The surface we are looking at combines one face of a helix, the strands beside it and their adjoining loops, with acidic side chains scattered among hydrophobic ones. It belongs to a putative pterin-4-alpha-carbinolamine dehydratase from a Nitriliruptorales bacterium, and the binder covering it is an antibody Fv.

Here is the target: MTDELNPDALHKALNELNGWSGTKDGIHKTYRFTDADLARAFVDRVSTLADQMNHHPDVSVDGGTVELLLVTHSAGGVTQKDLDLATRIDTGEAHGDANPDNPAAGRGDA

And here is the starting antibody: VH: EVQLVESGGGLVRPGRSLRLSCTVSGFGFRYFFPSWVRQAPGKGLEWISFITSKPNGGTKEYAASVKGRFTISRDDSKNIAYLQMNSLKTEDTAVYYCTRQKRSLLRRSIKYIMDVWGQGTTVTVSS VL: DIQMTQSPSSLSASVGDRVTITCRTSQDIGYGVAWYQQKPGKAPKLLIFDADTLQTGVPSRFSGSGSGTVFTLTISSLQPEDFAAYYCQQIVTVRATFGQGTRLEIK

Modelled complex:
Amino acid sequence: MTDELNPDALHKALNELNGWSGTKDGIHKTYRFTDADLARAFVDRVSTLADQMNHHPDVSVDGGTVELLLVTHSAGGVTQKDLDLATRIDTGEAHGDANPDNPAAGRGDA
Amino acid sequence: EVQLVESGGGLVRPGRSLRLSCTVSGFGFRYFFPSWVRQAPGKGLEWISFITSKPNGGTKEYAASVKGRFTISRDDSKNIAYLQMNSLKTEDTAVYYCTRQKRSLLRRSIKYIMDVWGQGTTVTVSS
Amino acid sequence: DIQMTQSPSSLSASVGDRVTITCRTSQDIGYGVAWYQQKPGKAPKLLIFDADTLQTGVPSRFSGSGSGTVFTLTISSLQPEDFAAYYCQQIVTVRATFGQGTRLEIK
């Protein structure tokens, strides 16, 4: 059974996520924080979630801005693991001084 | 702010070895994809090597001009990427730059962008 | 590997001129081009990526265009500090390839 999502399934899954966009080759989201310490704390939390799932994003940090790219490299594309990690990042993220329009500054479902 | 500083350049004779270091300041080296680009005197830019992050498998890539002689590696505990250069030739004389070659999704495809560069270290291979 | 061919190899222009540098690729790469400025003795500086996206901090007189196999870098009103070498690069694979460069000399 292939883990890779077909384009129609991916399109539907992206409609269910807040602020994630992309294609079968990867999904991405940018998080903007008011300062670098908040961005570092966010990356630390993402790293913890990634370690728990044994599934890691590509992460770029510049000041208070964090870019995440999710793709399952061994599968050659986006899989359900990528979508699950995106969901956990958004539902587990503590709301801080992030950009008010950033959907990843979620509701604190923990 | 992310900064890259290369070191370890110098004058060496052909056939000898040299190890370059790229020290990365700032947070997030665990996720960096360090890349090496060199520039021979009066010439253009030549990409020579790339290594992915360890969570992404630490996969290494080399230009044909250096494959089998150069080895890229990383030490995440020290925030350093290395380029071990063996069997050096006079053609390897260049300024060696360390750069971040990040993956980004742009217009529906993965792109590899070199957005942060060090100032370079000079390697001279001559008799 | 994807080959990148720049033209012209060198170019002289006056302050205030509009200049254009062209990059041709050996295969269709969509929008996958970056442009770099390199001043003497300095590292390259990213100007533009994905054909037309301006890197943060780069003056708006720099612009890029093109797709497929032909790309251009334009400087709309040349300034004295724009004296430099310019390089195009394909960014669609990790195995980067660069154009041979264009030297821009200010008259």
């Amino acid at each position: 059974m292939t883990d890779e999502l077909n384009p129609d399934a991916l399109h539907k899954a992206l409609n269910e996520l807040n602020g994630w966009s992309g294609t079968k080759d990867g999904i991405h989201k940018t998080y903007r924080f008011t300062d670098a310490d908040l961005a570092r704390a966010f990356v630390d939390r993402v790293s913890t979630l990634a370690d728990q799932m044994n599934h890691h994003p590509d992460v770029s940090v510049d000041g208070g801005t964090v870019e995440l790219l999710l793709v399952t490299h061994s599968a050659g594309g986006v899989t359900q693991k990528d979508l699950d990690l995106a969901t956990r990042i958004d539902t587990g993220e503590a709301h801080g001084d992030a950009n008010p329009d950033n959907p990843a500054a979620g509701r604190g479902d923990a | 702010e992310v900064q890259l500083v290369e070191s370890g350049g110098g004058l060496v004779r052909p056939g000898r070895s040299l190890r370059l270091s790229c020290t990365v300041s700032g947070f997030g080296f665990r996720y960096f994809f360090p890349s090496w680009v060199r520039q021979a005197p009066g010439k253009g830019l030549e990409w020579i090597s790339f290594i992915t992050s360890k969570p992404n498998g630490g996969t290494k890539e080399y230009a044909a001009s250096v494959k089998g002689r150069f080895t890229i590696s990383r030490d995440d505990s020290k925030n350093i990427a290395y380029l071990q250069m063996n069997s050096l030739k006079t053609e390897d004389t260049a300024v060696y730059y360390c750069t971040r070659q990040k993956r980004s999704l742009l217009r529906r495809s993965i792109k590899y962008i070199m957005d942060v560069w060090g100032q370079g270290t000079t390697v001279t291979v001559s008799s | 590997d994807i080959q990148m061919t720049q033209s012209p190899s060198s170019l002289s222009a006056s302050v205030g001129d509009r200049v254009t540098i062209t990059c041709r690729t050996s295969q269709d790469i969509g929008y996958g081009v970056a442009w770099y400025q390199q001043k003497p003795g300095k590292a390259p500086k990213l100007l533009i990526f994905d054909a037309d996206t301006l890197q943060t901090g780069v003056p708006s007189r720099f612009s890029g265009s093109g797709s497929g196999t032909v790309f251009t870098l334009t400087i709309s009103s040349l300034q004295p500090e724009d004296f430099a070498a310019y390089y195009c690069q394909q960014i669609v694979t990790v195995r980067a390839t660069f154009g041979q460069g264009t030297r821009l000399e200010i008259k």

Every structure and every verdict you will meet comes from computation, not from measuring affinity. Antibody residues carry H: or L: for the heavy or light chain and are numbered sequentially along each. Residues without a prefix, such as histidine H56, are the target's.

At the outset, CDR-H1 lies along the helix, CDR-H2 meets H56 and D58, and CDR-H3 reaches across the strands. We compare each design with the incumbent, the best so far.

We begin in CDR-H3 with H:R108G, which removes an arginine resting against T23. The design comes out ahead in the prediction and becomes the incumbent. The glycine backbone hydrogen-bonds to T23, H:L105 reaches G26, and H:R100 bonds to the backbone of V61, although H:R30 loses its bond to H56. Shedding the long side chain may let the loop settle closer to the strand.

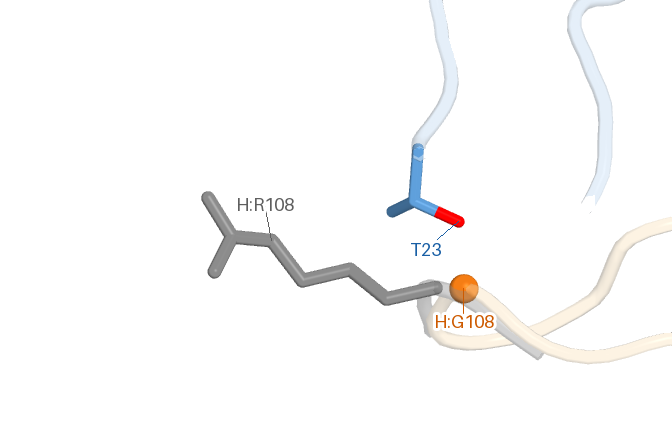
H:R108G beside T23, with the old side chain in gray, the new one in orange and target residues in blue. Only one of the repeated predictions is pictured each time, with dashes for its possible hydrogen bonds; the text counts only contacts that most of the models share.

Next we combine H:F33H and H:P34L in CDR-H1 with H:S104A and H:G108R in CDR-H3. The phenylalanine lies against D58, the proline has no lasting contact, the serine grazes E67 and L69, and the glycine bonds to T23. This is a far poorer predicted binder, and it cannot be placed reliably on the target. Restoring the arginine may contribute, but we cannot separate the mutations.

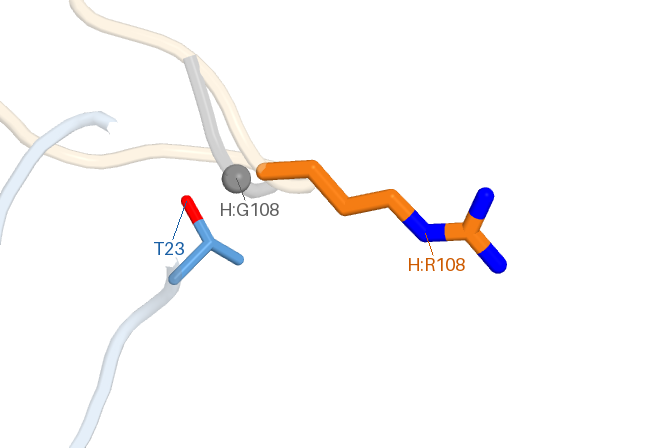
H:G108R near T23, with the variant laid onto the earlier design's pose.

Now take H:F33H and H:S104A, at those same contacts with D58, E67 and L69, and add H:Y112A, at a CDR-H3 tyrosine with no steady partner on the target. The calculation strongly disfavors the set, again leaving the binding mode uncertain. The tyrosine might support the loop from within, though nothing here isolates it.

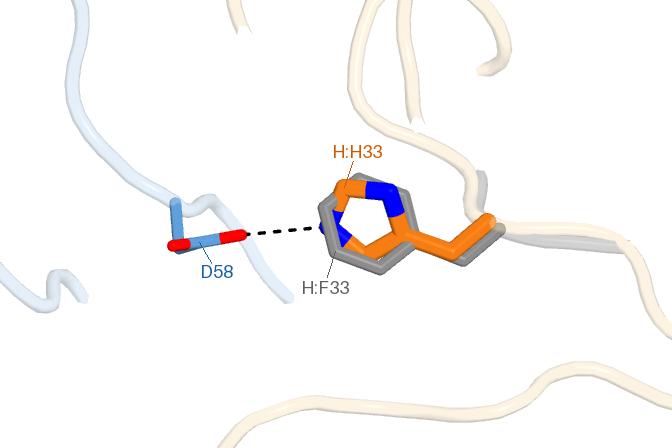
H:F33H beside D58.

Another design brings H:Y31F, H:K102R, H:L105Y and H:D115N. In CDR-H1, the tyrosine hydrogen-bonds to S47 and touches V59. In CDR-H3, the lysine pairs with E67, the leucine covers G26 and H28, and the aspartate sits near the like-charged D62. Together they are expected to reduce affinity sharply, and no dependable pose emerges. The missing hydroxyl or the bulkier ring at H:105 could outweigh any relief of charge repulsion.

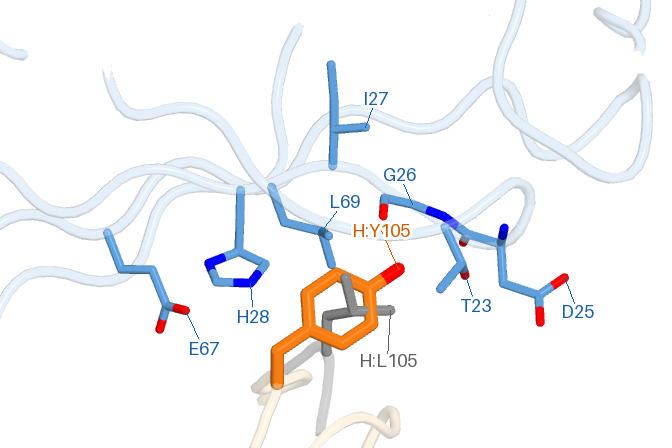
H:L105Y among T23, D25, G26, I27, H28, E67 and L69.

We turn to H:N56K, H:S109R and L:T53S. The asparagine, in CDR-H2, hydrogen-bonds to D58, while the CDR-H3 serine and CDR-L2 threonine make no regular contact. The combination is predicted to improve binding, and we carry it all forward. The lysine forms a salt bridge with D58, leans on H56 and bonds to its backbone. The arginine brushes D25, the light-chain serine stays clear, and H:R100 loses its bond to V61. Positive charge near acids is a plausible explanation, though the credit belongs to the group.

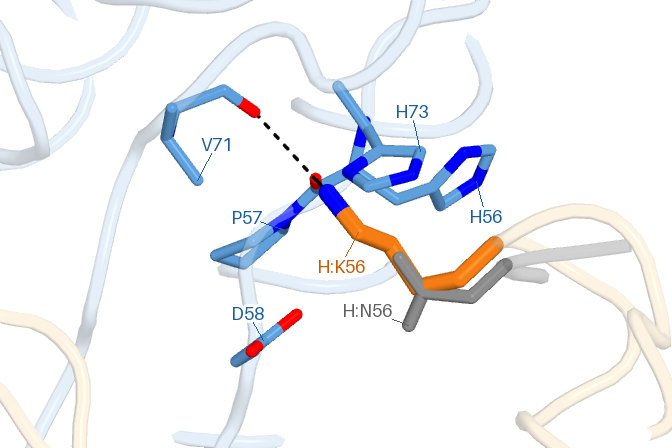
H:N56K with H56, P57, D58, V71 and H73.

Consider H:F27P, H:P55A, H:R100S and H:S104I. The CDR-H1 phenylalanine nestles against R40, V43 and V61, and the CDR-H2 proline against H56; the arginine and serine only skim V61 and L69, respectively. This design falls far behind in the prediction, with no trustworthy placement. Losing the aromatic ring at the helix is one suspect among several.

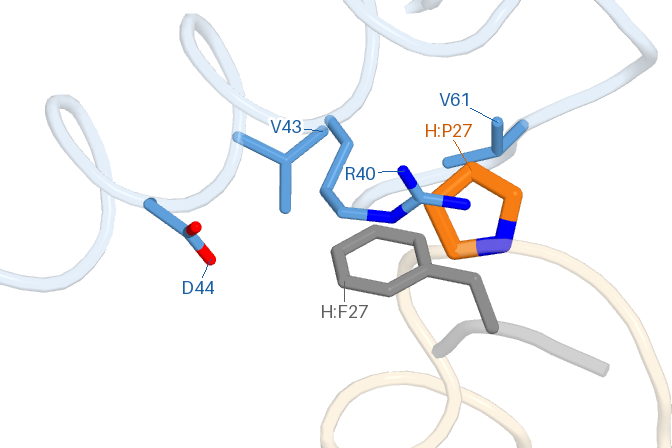
H:F27P near R40, V43, D44 and V61.

What about H:R103M alone? This CDR-H3 arginine makes a salt bridge with D58. The mutation is predicted to impair binding severely. Methionine lies against D58, L69 and H73, and H:K56 also reaches H73, but the salt bridge is gone. A nonpolar side chain seems a poor neighbor for this carboxylate.

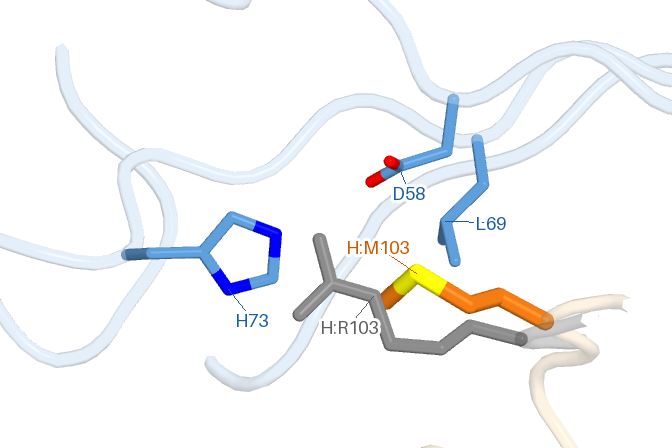
H:R103M with D58, L69 and H73.

H:Q101I changes a CDR-H3 glutamine that has no persistent target contact. Predicted binding is about the same, so the incumbent stays. Isoleucine finds no partner either, and although H:K102 now touches S60, that brings no evident benefit.

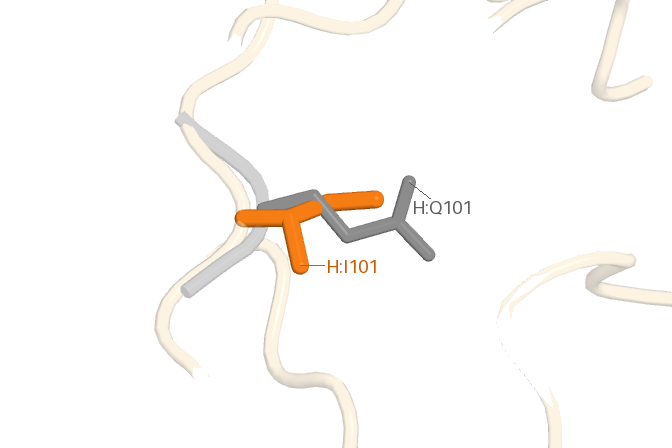
H:Q101I, with no target residue close enough to be drawn.

Now comes H:F32L, together with H:F33H, H:P34L and H:S104A. Of the old residues, H:F33 rests on D58 and H:S104 grazes L69; the other two have no stable contact. The calculation favors this design, our new incumbent. The histidine hydrogen-bonds to D58, H:R103 fits against that same aspartate, and H:Y31 fits against S47. Neither leucine engages the target, and the alanine still grazes L69.

A polar ring should suit a carboxylate better than phenylalanine does. Yet H:F33H also appears in two much poorer predicted binders, so its value probably depends on the surrounding sequence.

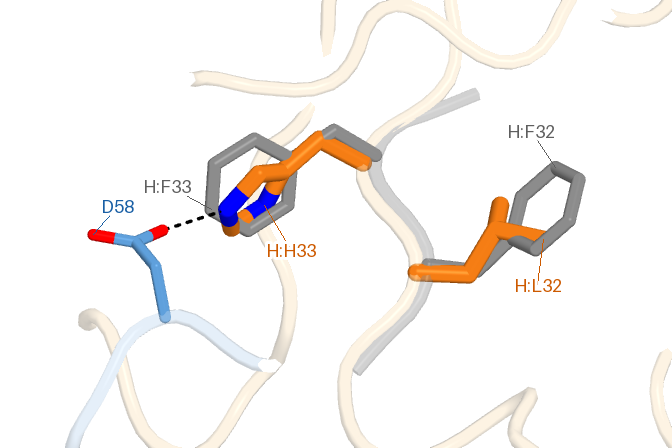
H:F33H and H:F32L, with D58.

On this background we revisit H:Q101I, where the glutamine still has no steady partner. The design comes out level in the prediction and is not kept. Isoleucine stays off the target and H:K102 gains S60, while H:K56 stops leaning on H56 and H:R109 loses the salt bridge it makes with D25 in the incumbent. Those particular contacts may count for little.

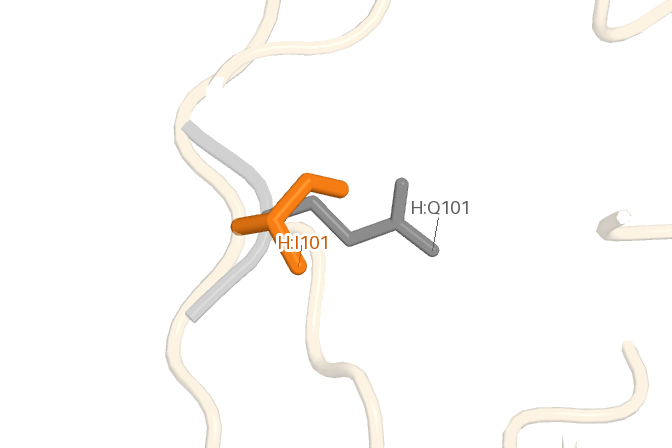
H:Q101I on the updated background, with no target residue near enough to show.

H:G108L replaces the glycine whose backbone bonds to T23. The result is a poorer predicted binder. Leucine touches T23 in place of that bond, and H:L105 slips off G26. As with the original arginine, a large side chain may hold the loop away.

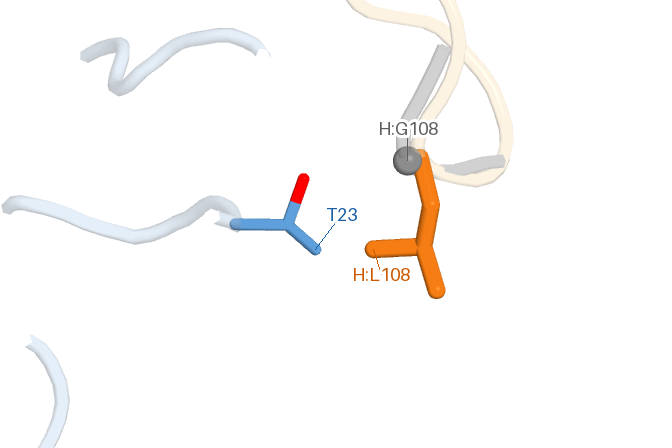
H:G108L beside T23.

Next are H:R30K, H:Y31S, H:P55I and H:K56R. The CDR-H1 arginine bonds to S47 and pairs with D51, and the tyrosine covers V43, S47 and V59. The proline and lysine both meet H56, with the lysine also bridging to D58. The set is expected to reduce affinity greatly. The antibody adopts a different pose, where H:K30 and H:I55 have no firm contacts and H:S31 bonds to the backbone of D25. H:R56 touches S60 and engages D58 and E67 through salt bridges and backbone bonds. Apparently these cannot replace the original hold on the helix.

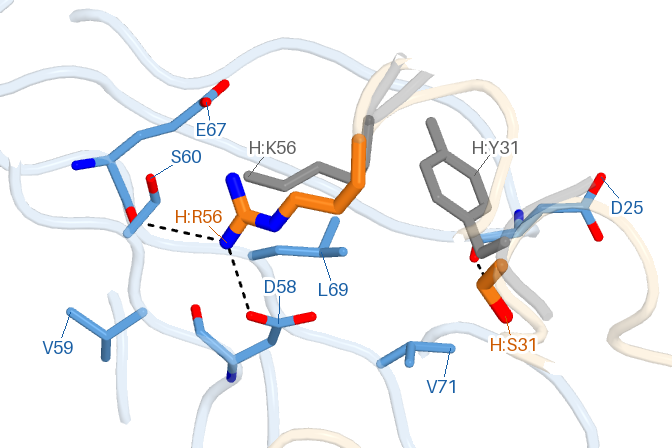
H:K56R and H:Y31S near D25, D58, S60 and E67, with the old binder laid onto the new pose.

With H:R103H, we return to the arginine that lies against D58 and pairs with its charge. Predicted binding is essentially unchanged, and the incumbent stands. Histidine makes only glancing contact with D58, S60 and L69, while H:K102 gains S60. So the salt bridge looks dispensable here. Histidine's polarity may be tolerated where methionine is not, or H:H33, absent from the methionine design, may help satisfy D58.

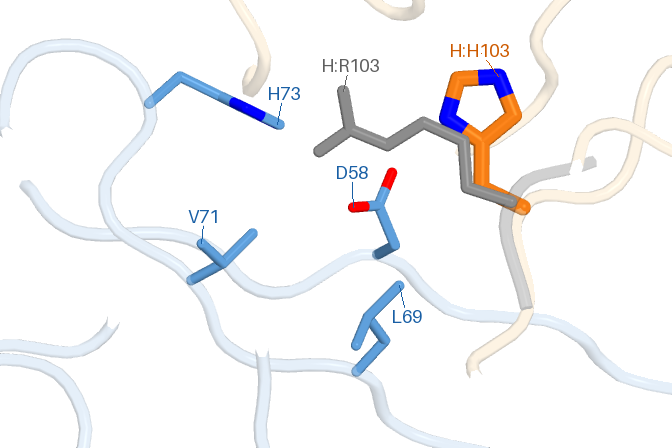
H:R103H with D58, L69, V71 and H73.

H:Y31V shrinks the tyrosine that spans V43, S47 and V59 and hydrogen-bonds to S47. This design comes out behind in the prediction. Valine retains only V59, and a new contact between H:L105 and I27 does not compensate. The position probably needs the reach to span strand and helix, and perhaps the hydroxyl too.

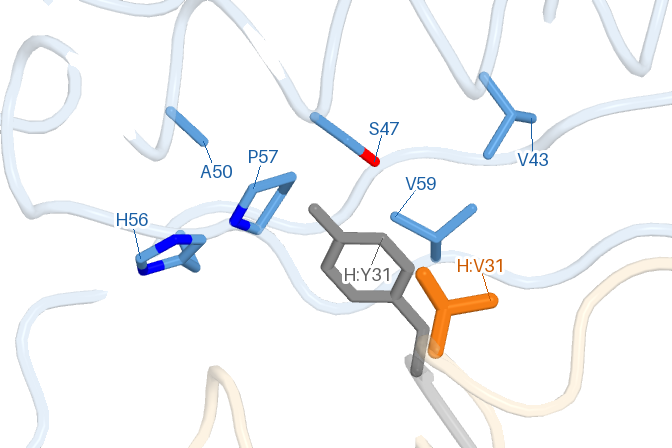
H:Y31V among V43, S47, A50, H56, P57 and V59.

H:G108D puts an acid in place of the glycine bonded to T23. The calculation shows no clear preference, and we keep glycine. Aspartate rests on T23 without the backbone bond, so that bond alone cannot explain the pattern. A short polar side chain may fit more easily than leucine or arginine.

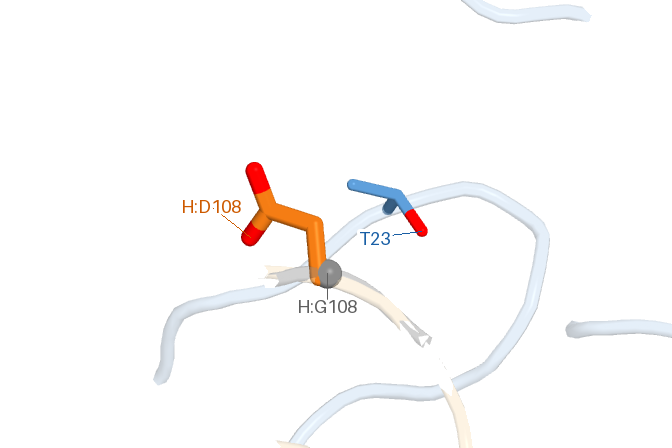
H:G108D beside T23.

Take H:F27W, H:R30L and H:K102N. The phenylalanine contacts R40, V43 and V61, the arginine holds S47 and D51, and the lysine lightly touches S60 and D62. They are predicted to impair binding substantially. Tryptophan keeps the same neighbors, but leucine merely brushes S47, and asparagine brushes S60. H:R100 loses its salt bridge with D62, H:D115 moves away from that acid, and H:K56 no longer leans on H56. Lost charge pairing is a likely cause, though no single mutation can be blamed.

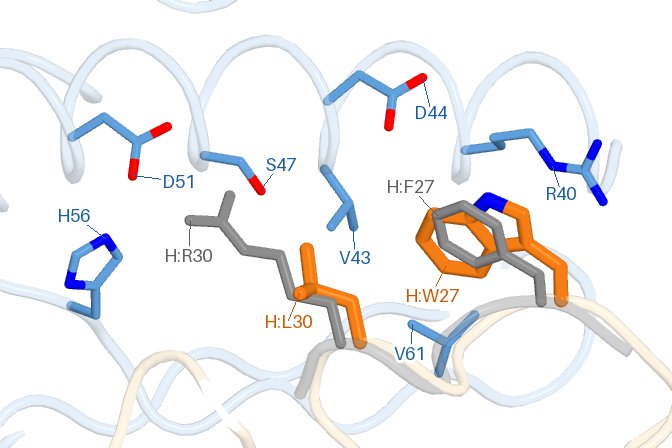
H:F27W and H:R30L with R40, V43, D44, S47, D51, H56 and V61.

Now we combine H:P55A, H:K56Y, H:G108K and L:S53T. The proline touches H56, the lysine holds H56 and D58, the glycine bonds to T23, and the serine is free of the target. The prediction is roughly a tie, leaving the incumbent in place. The pose, however, is different. Tyrosine lies against D58 and hydrogen-bonds to it, alanine has no lasting contact, and threonine grazes N54. H:K108 now sits at the helix, touching D44 and making backbone hydrogen bonds with R40 and S47. This says little about how these residues would fare in the incumbent's pose.

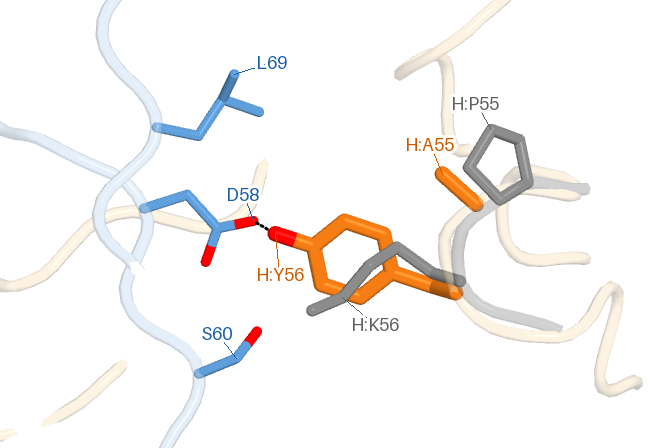
H:K56Y and H:P55A near D58, S60 and L69, with the old binder laid onto the new pose.

That leaves the design that introduced H:F32L as the overall best. It carries H:F32L, H:F33H, H:P34L, H:N56K, H:S104A, H:R108G, H:S109R and L:T53S, and is a far better predicted binder than the start, with a confidently modelled interface.

Its sequence is: VH: EVQLVESGGGLVRPGRSLRLSCTVSGFGFRYLHLSWVRQAPGKGLEWISFITSKPKGGTKEYAASVKGRFTISRDDSKNIAYLQMNSLKTEDTAVYYCTRQKRALLRGRIKYIMDVWGQGTTVTVSS VL: DIQMTQSPSSLSASVGDRVTITCRTSQDIGYGVAWYQQKPGKAPKLLIFDADSLQTGVPSRFSGSGSGTVFTLTISSLQPEDFAAYYCQQIVTVRATFGQGTRLEIK

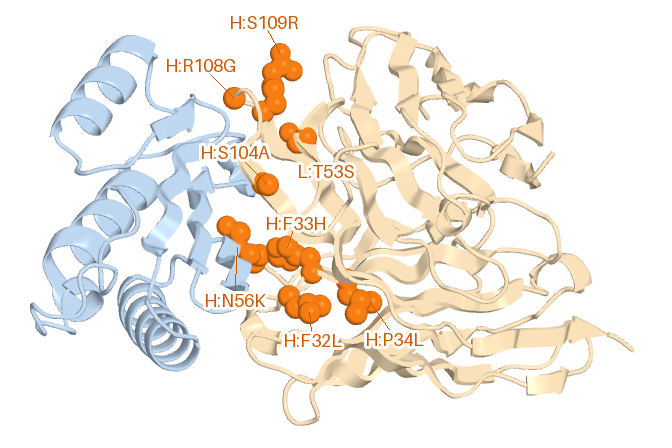
The whole final complex, with the target in pale blue, the binder in pale orange and side chains that differ from the start as orange spheres.

So what does this target want? The predictions favor a heavy-chain interface that holds the helix with tyrosine at H:31, across V43, S47 and V59. Beside it, the best design keeps an aromatic at H:27 against R40, V43 and V61, and arginine at H:30 for D51, though neither is tested alone.

Around D58, the calculation favors polar or positive partners: histidine at H:33 and lysine at H:56, each adopted as part of a group, and arginine or histidine at H:103. Arginines at H:100 and H:109 meet D62 and D25, while H:P55, H:L105 and H:I110 supply nonpolar contact with H56, H28 and L69, respectively. Beside T23, H:108 does best as glycine or aspartate.

The predictions argue against leucine or arginine at H:108, methionine at H:103, and shrinking H:Y31. They also caution against changing several helix contacts at once, since a rich set of new bonds elsewhere need not make up the loss.